Mutating a nanobody against a SmpA/OmlA domain protein

The target is a lipoprotein SmpA/OmlA domain-containing protein from Gammaproteobacteria.

Target sequence: MKTVIAIICSLFVYQSAYANDASISDRVTALENRISELEDQLRDSIGKNRWKDDVLWQRVKKDMTSRSIKSLLGKPGRIEESIFTTWYYHPTSKLYAFVWFDEDKVLGWKGPE

Starting nanobody, numbered sequentially along the chain: QVQLQESGGGLVQAGGSLRLSCAASGITIKDNNVAWYRQTPGKQRERIAIITFQGNTSYVDSVKGRFTISRDDAKNTMYLQMNSLIPEDTAVYYCNLIVLRGGRFIQFWGRGTQVTVSS

Computed backbone of the complex, before any changes:
Amino acid sequence: MKTVIAIICSLFVYQSAYANDASISDRVTALENRISELEDQLRDSIGKNRWKDDVLWQRVKKDMTSRSIKSLLGKPGRIEESIFTTWYYHPTSKLYAFVWFDEDKVLGWKGPE
Amino acid sequence: QVQLQESGGGLVQAGGSLRLSCAASGITIKDNNVAWYRQTPGKQRERIAIITFQGNTSYVDSVKGRFTISRDDAKNTMYLQMNSLIPEDTAVYYCNLIVLRGGRFIQFWGRGTQVTVSS
Repeated sequence: MKTVIAIICSLFVYQSAYANDASISDRVTALENRISELEDQLRDSIGKNRWKDDVLWQRVKKDMTSRSIKSLLGKPGRIEESIFTTWYYHPTSKLYAFVWFDEDKVLGWKGPE
Repeated sequence: QVQLQESGGGLVQAGGSLRLSCAASGITIKDNNVAWYRQTPGKQRERIAIITFQGNTSYVDSVKGRFTISRDDAKNTMYLQMNSLIPEDTAVYYCNLIVLRGGRFIQFWGRGTQVTVSS
């Protein structure tokens, strides 16, 4: 009788310890996921305004990839595929704030006014 | 009225050189992009070299290191220096003016000049 009670008590303490560890681990994972989500939201918000900063356009160079341009200037508002692939950042004008690519390499650009 | 006129084509031995010229009238090449295309019979015209109004250049791999595109905005003329020519370079060569107007790229073409490279 005493040996069975001791085994049951040991199992109960063991389960309680693992339950607490699992709960903490679940909460840490949830917080990490929320932090990652907030970081993505912040990055998207910052990226929407980068193309308006004239200083960033001074860093555009020939042969940069579209990935590098997206990191520097953010997502374009419109993409046209013709003689070149052209990324337009200005919401209404095609005269300003565009980058154009030849085979995924920057060949030319014009900043905001 | 826009006109582009190529010159400098002809027959040349393999390993030789040619310099193509393209004079523009009715439009200035300043502030515009300029390119050279070539076409062999039965194939689509391909862009082989471009120089932008900013002076950036791009070449197809088959001509890199052998061909050099340049421009003289004061003479309203573009050039293609073609060195180390091989029989595979035999084609009709076209100059091309690429104008950004109202946010669109508009192309003007020359009539073409024959380049023939003999072995």

Every structure and every verdict on binding here is a computed prediction, not a measurement.

The first mutant, p.Leu100Met in the nanobody's CDR3, is predicted to be neutral relative to the starting design, which serves as the baseline. Leucine rests against Phe98 on a target strand, and methionine does the same. Both are nonpolar and similar in size, which probably lets one stand in for the other. The baseline keeps Leu100.

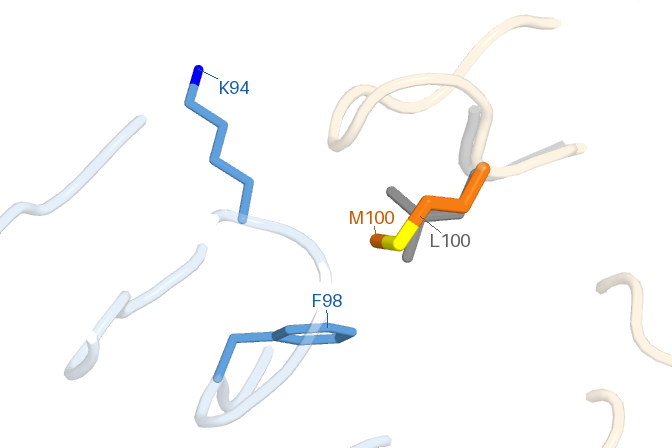
The p.Leu100Met site, with the old side chain in gray, the new one in orange, and target Lys94 and Phe98 in blue. Throughout, dashed lines are the polar contacts of just the one model drawn; a bond that most other predictions lack is treated as absent in the text.

In CDR1, p.Asn33His ranks lower than the baseline. The asparagine only grazes target Trp100, and with histidine the model cannot place the nanobody with confidence. A rigid ring may be hard to fit beside the tryptophan, but there is no reliable structure to confirm that. Asn33 stays.

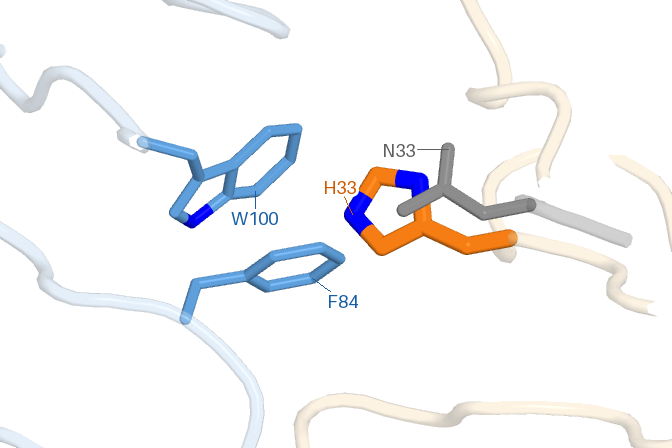
The p.Asn33His mutation with target Phe84 and Trp100.

The CDR3 mutation p.Gly102Arg leaves the ranking about where it was. Glycine makes glancing contact with target Lys94, while arginine finds no lasting partner on the target. The long, charged side chain seems to be tolerated without contributing anything, and it is not adopted.

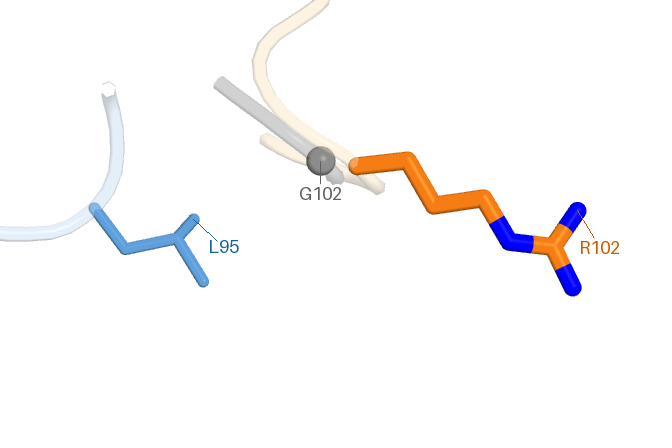
The p.Gly102Arg mutation with target Leu95.

In CDR2, p.Thr57Asn is predicted to bind about as tightly as the baseline. Both residues form a hydrogen bond to target Lys62 through their own backbone. Since that bond needs no side-chain atoms, it makes sense that swapping one small polar residue for another matters little. Thr57 remains.

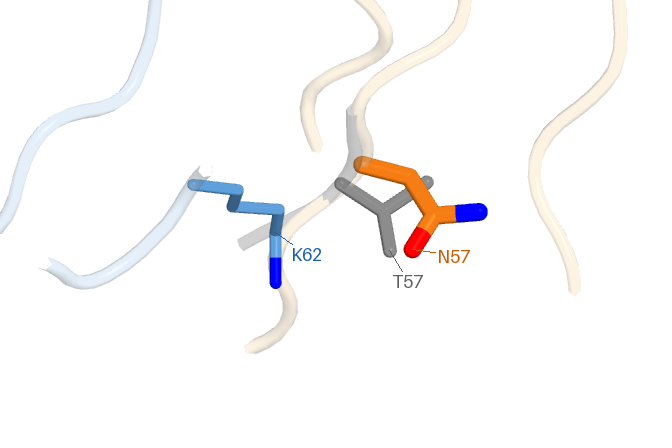
The p.Thr57Asn mutation with target Lys62.

Also in CDR2, p.Gln54Met is predicted to stabilize the complex. Glutamine forms a hydrogen bond to the backbone of target Trp109, whereas methionine gives up that bond and lies against the target strand at Gly108 and Trp109. A hydrogen bond at an interface replaces bonds to water, so its net value can be small, and covering this patch with a flexible nonpolar chain may be worth more. This mutant becomes the baseline.

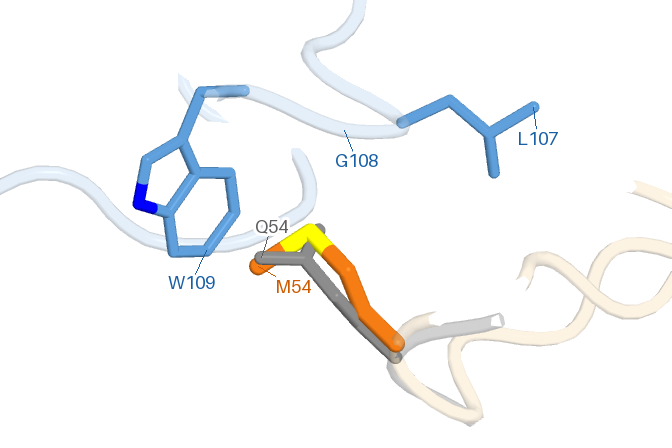
The p.Gln54Met mutation with target Leu107, Gly108 and Trp109.

With p.Phe105Leu in CDR3, the nanobody is predicted to bind more tightly. Leucine meets the same hydrophobic target residues as phenylalanine: Ile83, Phe84 and Trp100. The differences appear elsewhere. Binder Asn33 now settles against target Trp100, and binder Asn56 against target Leu107. Meanwhile, binder Thr52 loses its contact with target Trp100, binder Ile98 leaves target Phe84, and the backbone of binder Gly103 loses its hydrogen bond to target Tyr88.

The smaller side chain may let the nanobody seat itself a little differently, although these mixed gains and losses do not clearly explain the result. Leu105 joins Met54 in the baseline.

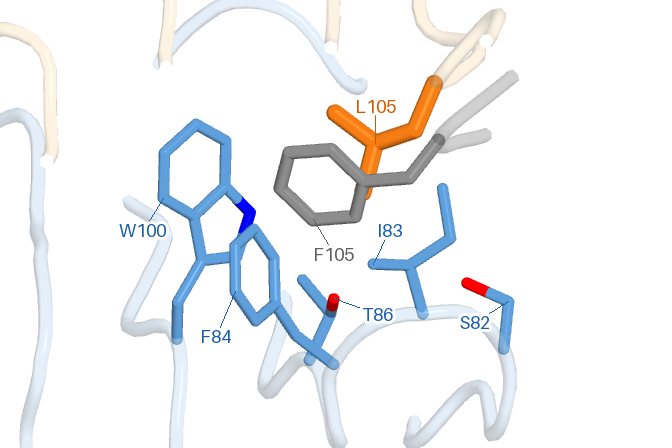
The p.Phe105Leu mutation with target Ser82, Ile83, Phe84, Thr86 and Trp100.

Back in CDR2, p.Ser58Leu is predicted to be strongly deleterious. Serine sits just within reach of target Asp102 and Leu107, and the leucine mutant yields no trustworthy arrangement of the complex. One plausible reading is that a bulky nonpolar group crowds the aspartate and screens it from water while offering no hydrogen bond in return. The mutation is dropped.

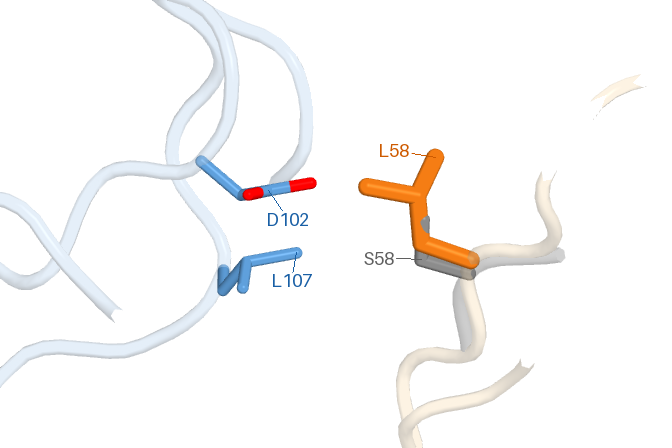
The p.Ser58Leu mutation with target Asp102 and Leu107.

The CDR3 mutant p.Leu100Tyr ranks far lower than the baseline. Here leucine touches target Leu95 and Phe98. Tyrosine keeps those contacts, reaches target Lys94 and Trp100, and forms a hydrogen bond to the Lys94 backbone. Binder Ser58 also gains a hydrogen bond to target Asp102. These added contacts do not account for the drop, which might reflect the cost of accommodating a large ring with a polar tip. Leu100 is retained.

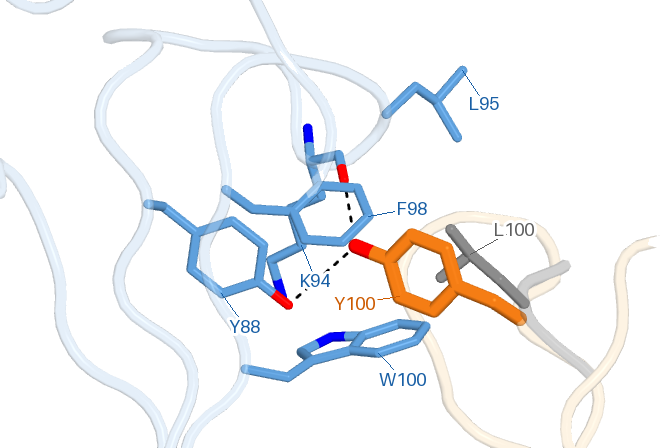
The p.Leu100Tyr mutation with target Tyr88, Lys94, Leu95, Phe98 and Trp100.

Combining p.Asn56Ile in CDR2 with p.Ile98Met in CDR3 makes the nanobody much less likely to bind, by the model. In the baseline, binder Asn56 lies against target Lys62 and Leu107 and forms a hydrogen bond to the Leu107 backbone, while binder Ile98 touches target Ile83. The mutant cannot be positioned reliably. An isoleucine side chain cannot form hydrogen bonds, which suggests one cause, but either mutation could be responsible. Neither is kept.

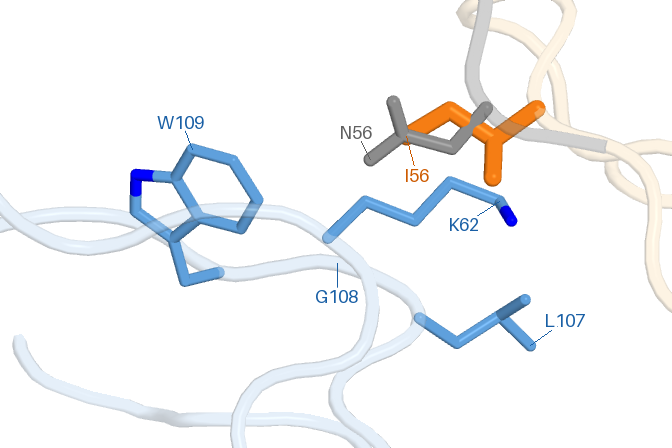
The p.Asn56Ile mutation with target Lys62, Leu107, Gly108 and Trp109.

The CDR2 pair p.Ile50Val and p.Met54Leu is predicted to destabilize the complex. Binder Ile50 spans target Phe84 and Leu107, but the shorter valine reaches only Phe84. Leucine at binder position 54 covers target Gly108 and Trp109, as methionine does. Elsewhere, binder Arg47 gains a hydrogen bond to the backbone of target Ile83, and binder Ser58 bonds to target Asp102 and leans on target Leu107.

The shorter reach at position 50 may outweigh these gains, or branched leucine may fit position 54 less well. This mutant cannot separate the two, and the baseline keeps Ile50 and Met54.

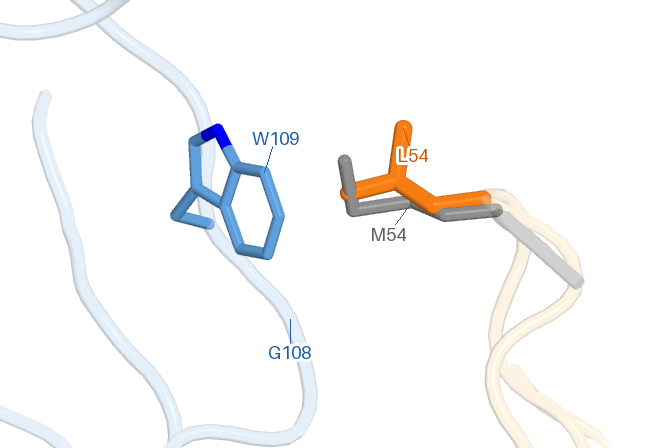
The p.Met54Leu mutation with target Gly108 and Trp109.

With p.Phe53Leu in CDR2, predicted binding is much weaker. Both side chains contact target Trp100, so the partner alone does not explain the loss. A flat aromatic ring may match the tryptophan's broad surface better than leucine can. The same substitution ranks higher at binder position 105, also beside that tryptophan, which shows how much its effect depends on the site. Phe53 stays.

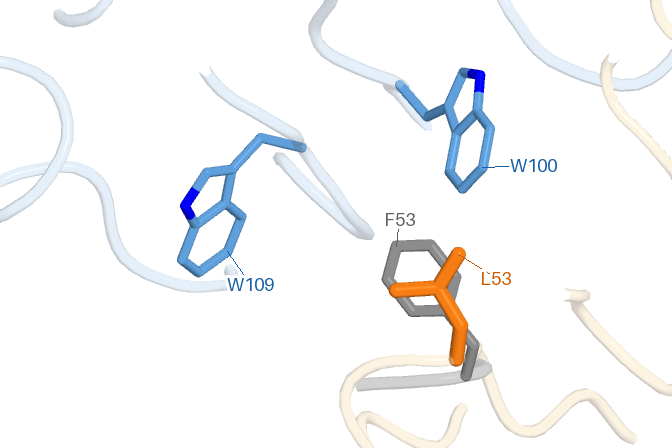
The p.Phe53Leu mutation with target Trp100 and Trp109.

Together, the neighboring CDR2 mutations p.Thr52Glu and p.Phe53Val rank far lower. In the baseline, binder Thr52 rests on target Leu107 and binder Phe53 on target Trp100, but the mutant has no dependable modeled position. Glutamate would bring a charge to a hydrophobic patch, and valine removes the aromatic ring, as leucine does. Both could hurt, though their shares are unknown. The pair is discarded.

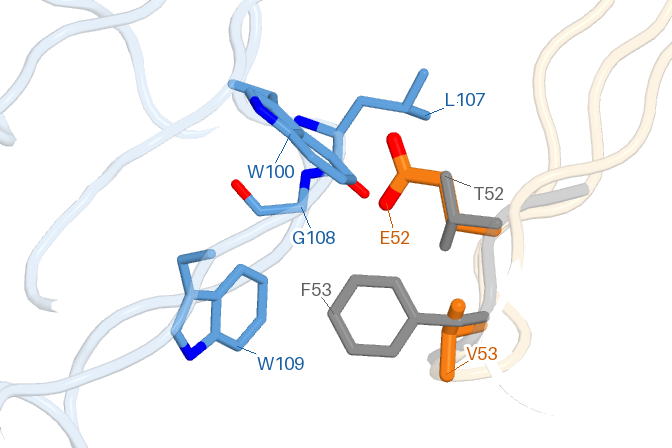
The p.Thr52Glu and p.Phe53Val mutant laid onto the earlier design's pose, with target Trp100, Leu107, Gly108 and Trp109.

Along the same loop, p.Met54Phe is predicted to destabilize the complex severely. Methionine lies over target Gly108 and Trp109, while phenylalanine leaves the model unsure how the proteins meet. Being hydrophobic is apparently not enough here. The site may need a slender chain that can bend to follow the strand, and Met54 is kept.

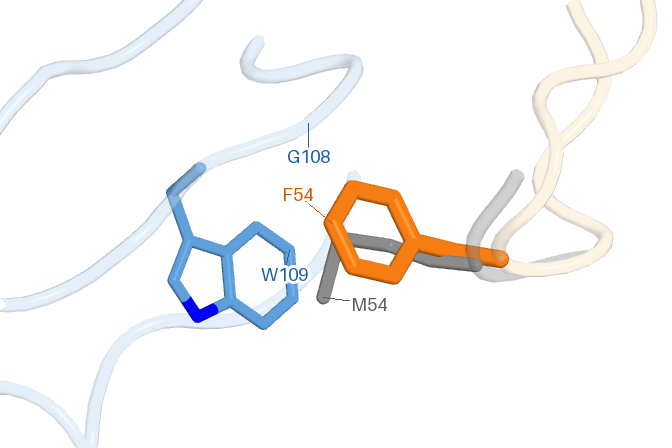
The p.Met54Phe mutation with target Gly108 and Trp109.

In CDR3, p.Gly102Ile is predicted to be deleterious. In this baseline the glycine has no persistent target contact, and isoleucine merely brushes target Leu95, so the contacts say little. Since arginine is tolerated here in the starting design, the trouble may be isoleucine's branching close to the backbone, which restricts the shapes a loop can take. Gly102 remains.

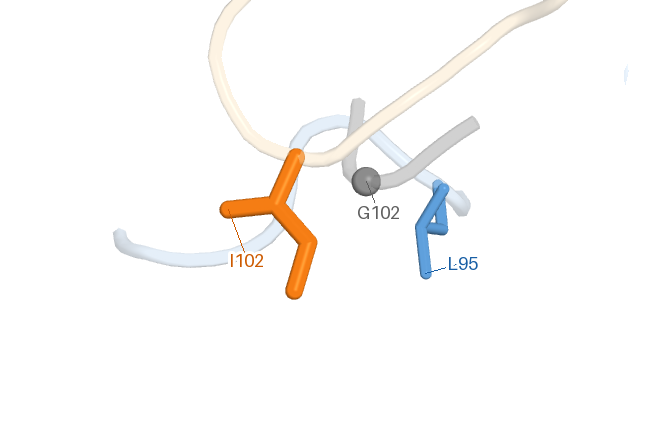
The p.Gly102Ile mutation with target Leu95.

A mutant carrying p.Thr57Asp in CDR2 and p.Leu105Tyr in CDR3 is predicted to bind far more weakly. Aspartate preserves the backbone hydrogen bond to target Lys62 and adds a salt bridge to it. Where leucine presses against target Ile83, Phe84 and Trp100, tyrosine lies against target Ser82, Ile83 and Phe84 and forms hydrogen bonds to target Thr86 and Trp100. Binder Thr52 also regains contact with target Trp100 and bonds to the backbone of target Leu107.

Nothing in these contacts explains so large a loss. The new polar groups may pay more to shed water than they recover at the interface, but neither mutation can be singled out. The baseline is unchanged.

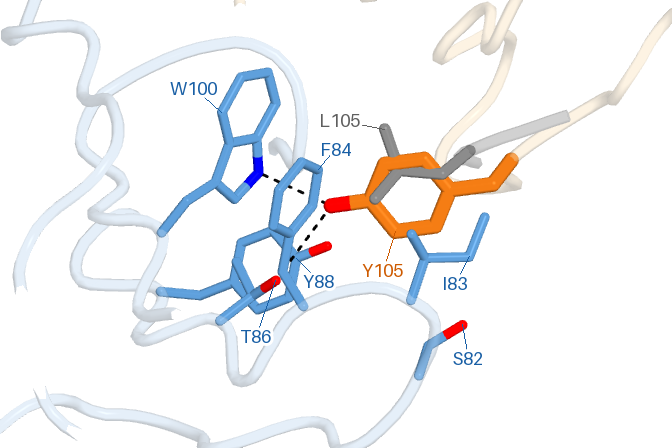
The p.Leu105Tyr mutation with target Ser82, Ile83, Phe84, Thr86, Tyr88 and Trp100.

The CDR2 pair p.Thr52Val and p.Ser58Asn is predicted to be strongly beneficial. Valine has nearly the shape of threonine, with a methyl in place of the hydroxyl, and it keeps the contact with target Leu107 while adding target Trp100. Where serine hardly reaches target Asp102 and Leu107, asparagine forms hydrogen bonds to target Lys62 and Asp102 and rests against Leu107.

Each side chain seems to suit its surroundings, with valine on a nonpolar patch and the asparagine amide between charged partners. That reading also fits the poor rankings of the mutants with Glu52 or Leu58. The credit belongs to the pair, as neither mutation is tested alone, and both enter the baseline.

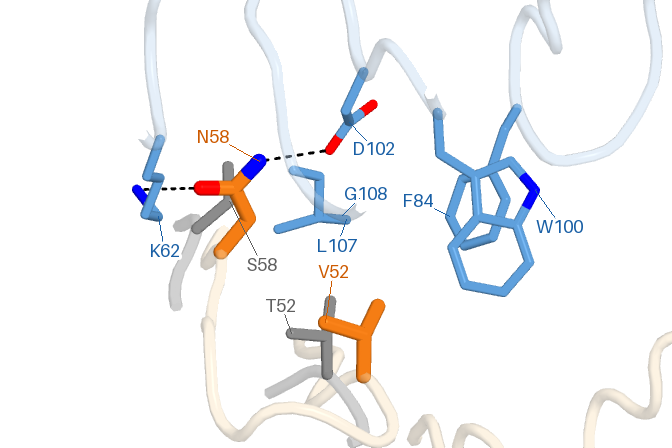
The p.Thr52Val and p.Ser58Asn mutations with target Lys62, Phe84, Trp100, Asp102, Leu107 and Gly108.

On this baseline, p.Leu100Met in CDR3 ranks about the same. Leucine contacts target Leu95, Phe98 and Trp100, and methionine keeps the latter two while trading Leu95 for target Tyr88. The exchange appears to be an even one, consistent with the neutral result in the starting design. Leu100 stays.

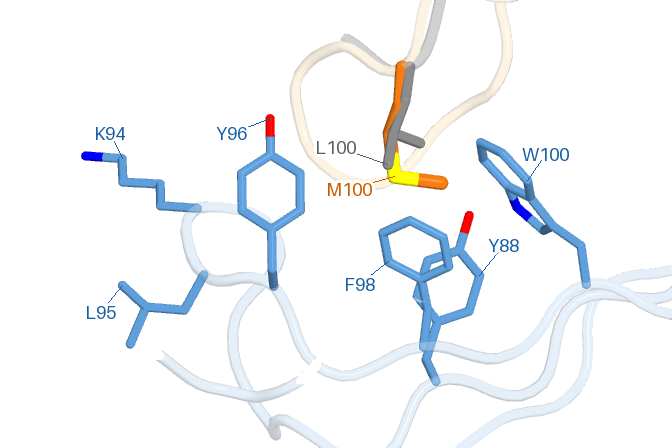
The p.Leu100Met mutation with target Tyr88, Lys94, Leu95, Tyr96, Phe98 and Trp100.

The best design overall carries p.Thr52Val, p.Gln54Met, p.Ser58Asn and p.Phe105Leu. It ranks far higher than the starting nanobody, and its interface is predicted with confidence.

Final sequence: QVQLQESGGGLVQAGGSLRLSCAASGITIKDNNVAWYRQTPGKQRERIAIIVFMGNTNYVDSVKGRFTISRDDAKNTMYLQMNSLIPEDTAVYYCNLIVLRGGRLIQFWGRGTQVTVSS

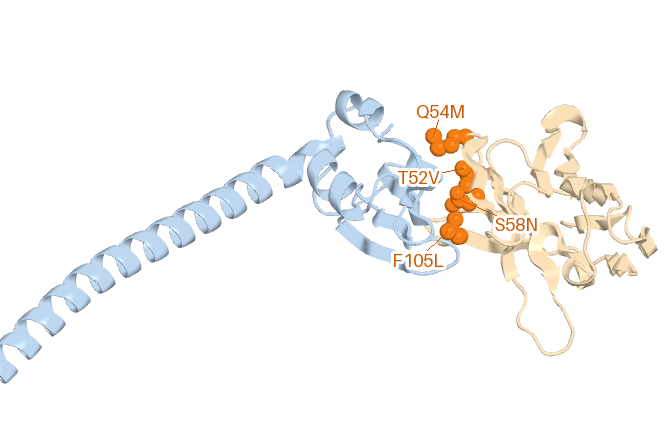
The whole final complex, with the target in pale blue, the binder in pale orange, and the side chains that differ from the start as orange spheres.

Against this target, the predictions favor close nonpolar packing around target Phe84, Trp100 and Leu107, much of it supplied by CDR2. Binder Ile50 spans target Phe84 and Leu107, binder Val52 spans target Trp100 and Leu107, and the ring of binder Phe53 meets target Trp100 and Lys110. Position 54 does best with a flexible methionine over target Gly108 and Trp109. In CDR3, medium-sized nonpolar side chains are preferred: leucine or methionine at position 100, and leucine at 105. Binder Ile98 and Gln107 cover target Ile83, and Asn33 in CDR1 touches target Trp100.

The favored design also gives the target's polar groups suitable partners. Framework Arg47 forms a salt bridge with target Asp102, binder Asn58 links target Lys62 and Asp102, and binder Asn56 bonds to the backbone of target Leu107. The binder's own backbone at Thr57 and Gly103 bonds to target Lys62 and Tyr88, respectively.

The predictions argue against histidine at binder position 33, phenylalanine at 54, leucine at 58, tyrosine at 100 and isoleucine at 102, and against removing the ring at 53. Shortening Ile50, placing a charge at 52, replacing Asn56 and putting tyrosine at 105 are also suspect, though each is seen only alongside another mutation. Extra contacts alone do not ensure a higher ranking, and the model appears to favor side chains whose size, shape and polarity match the patch they face.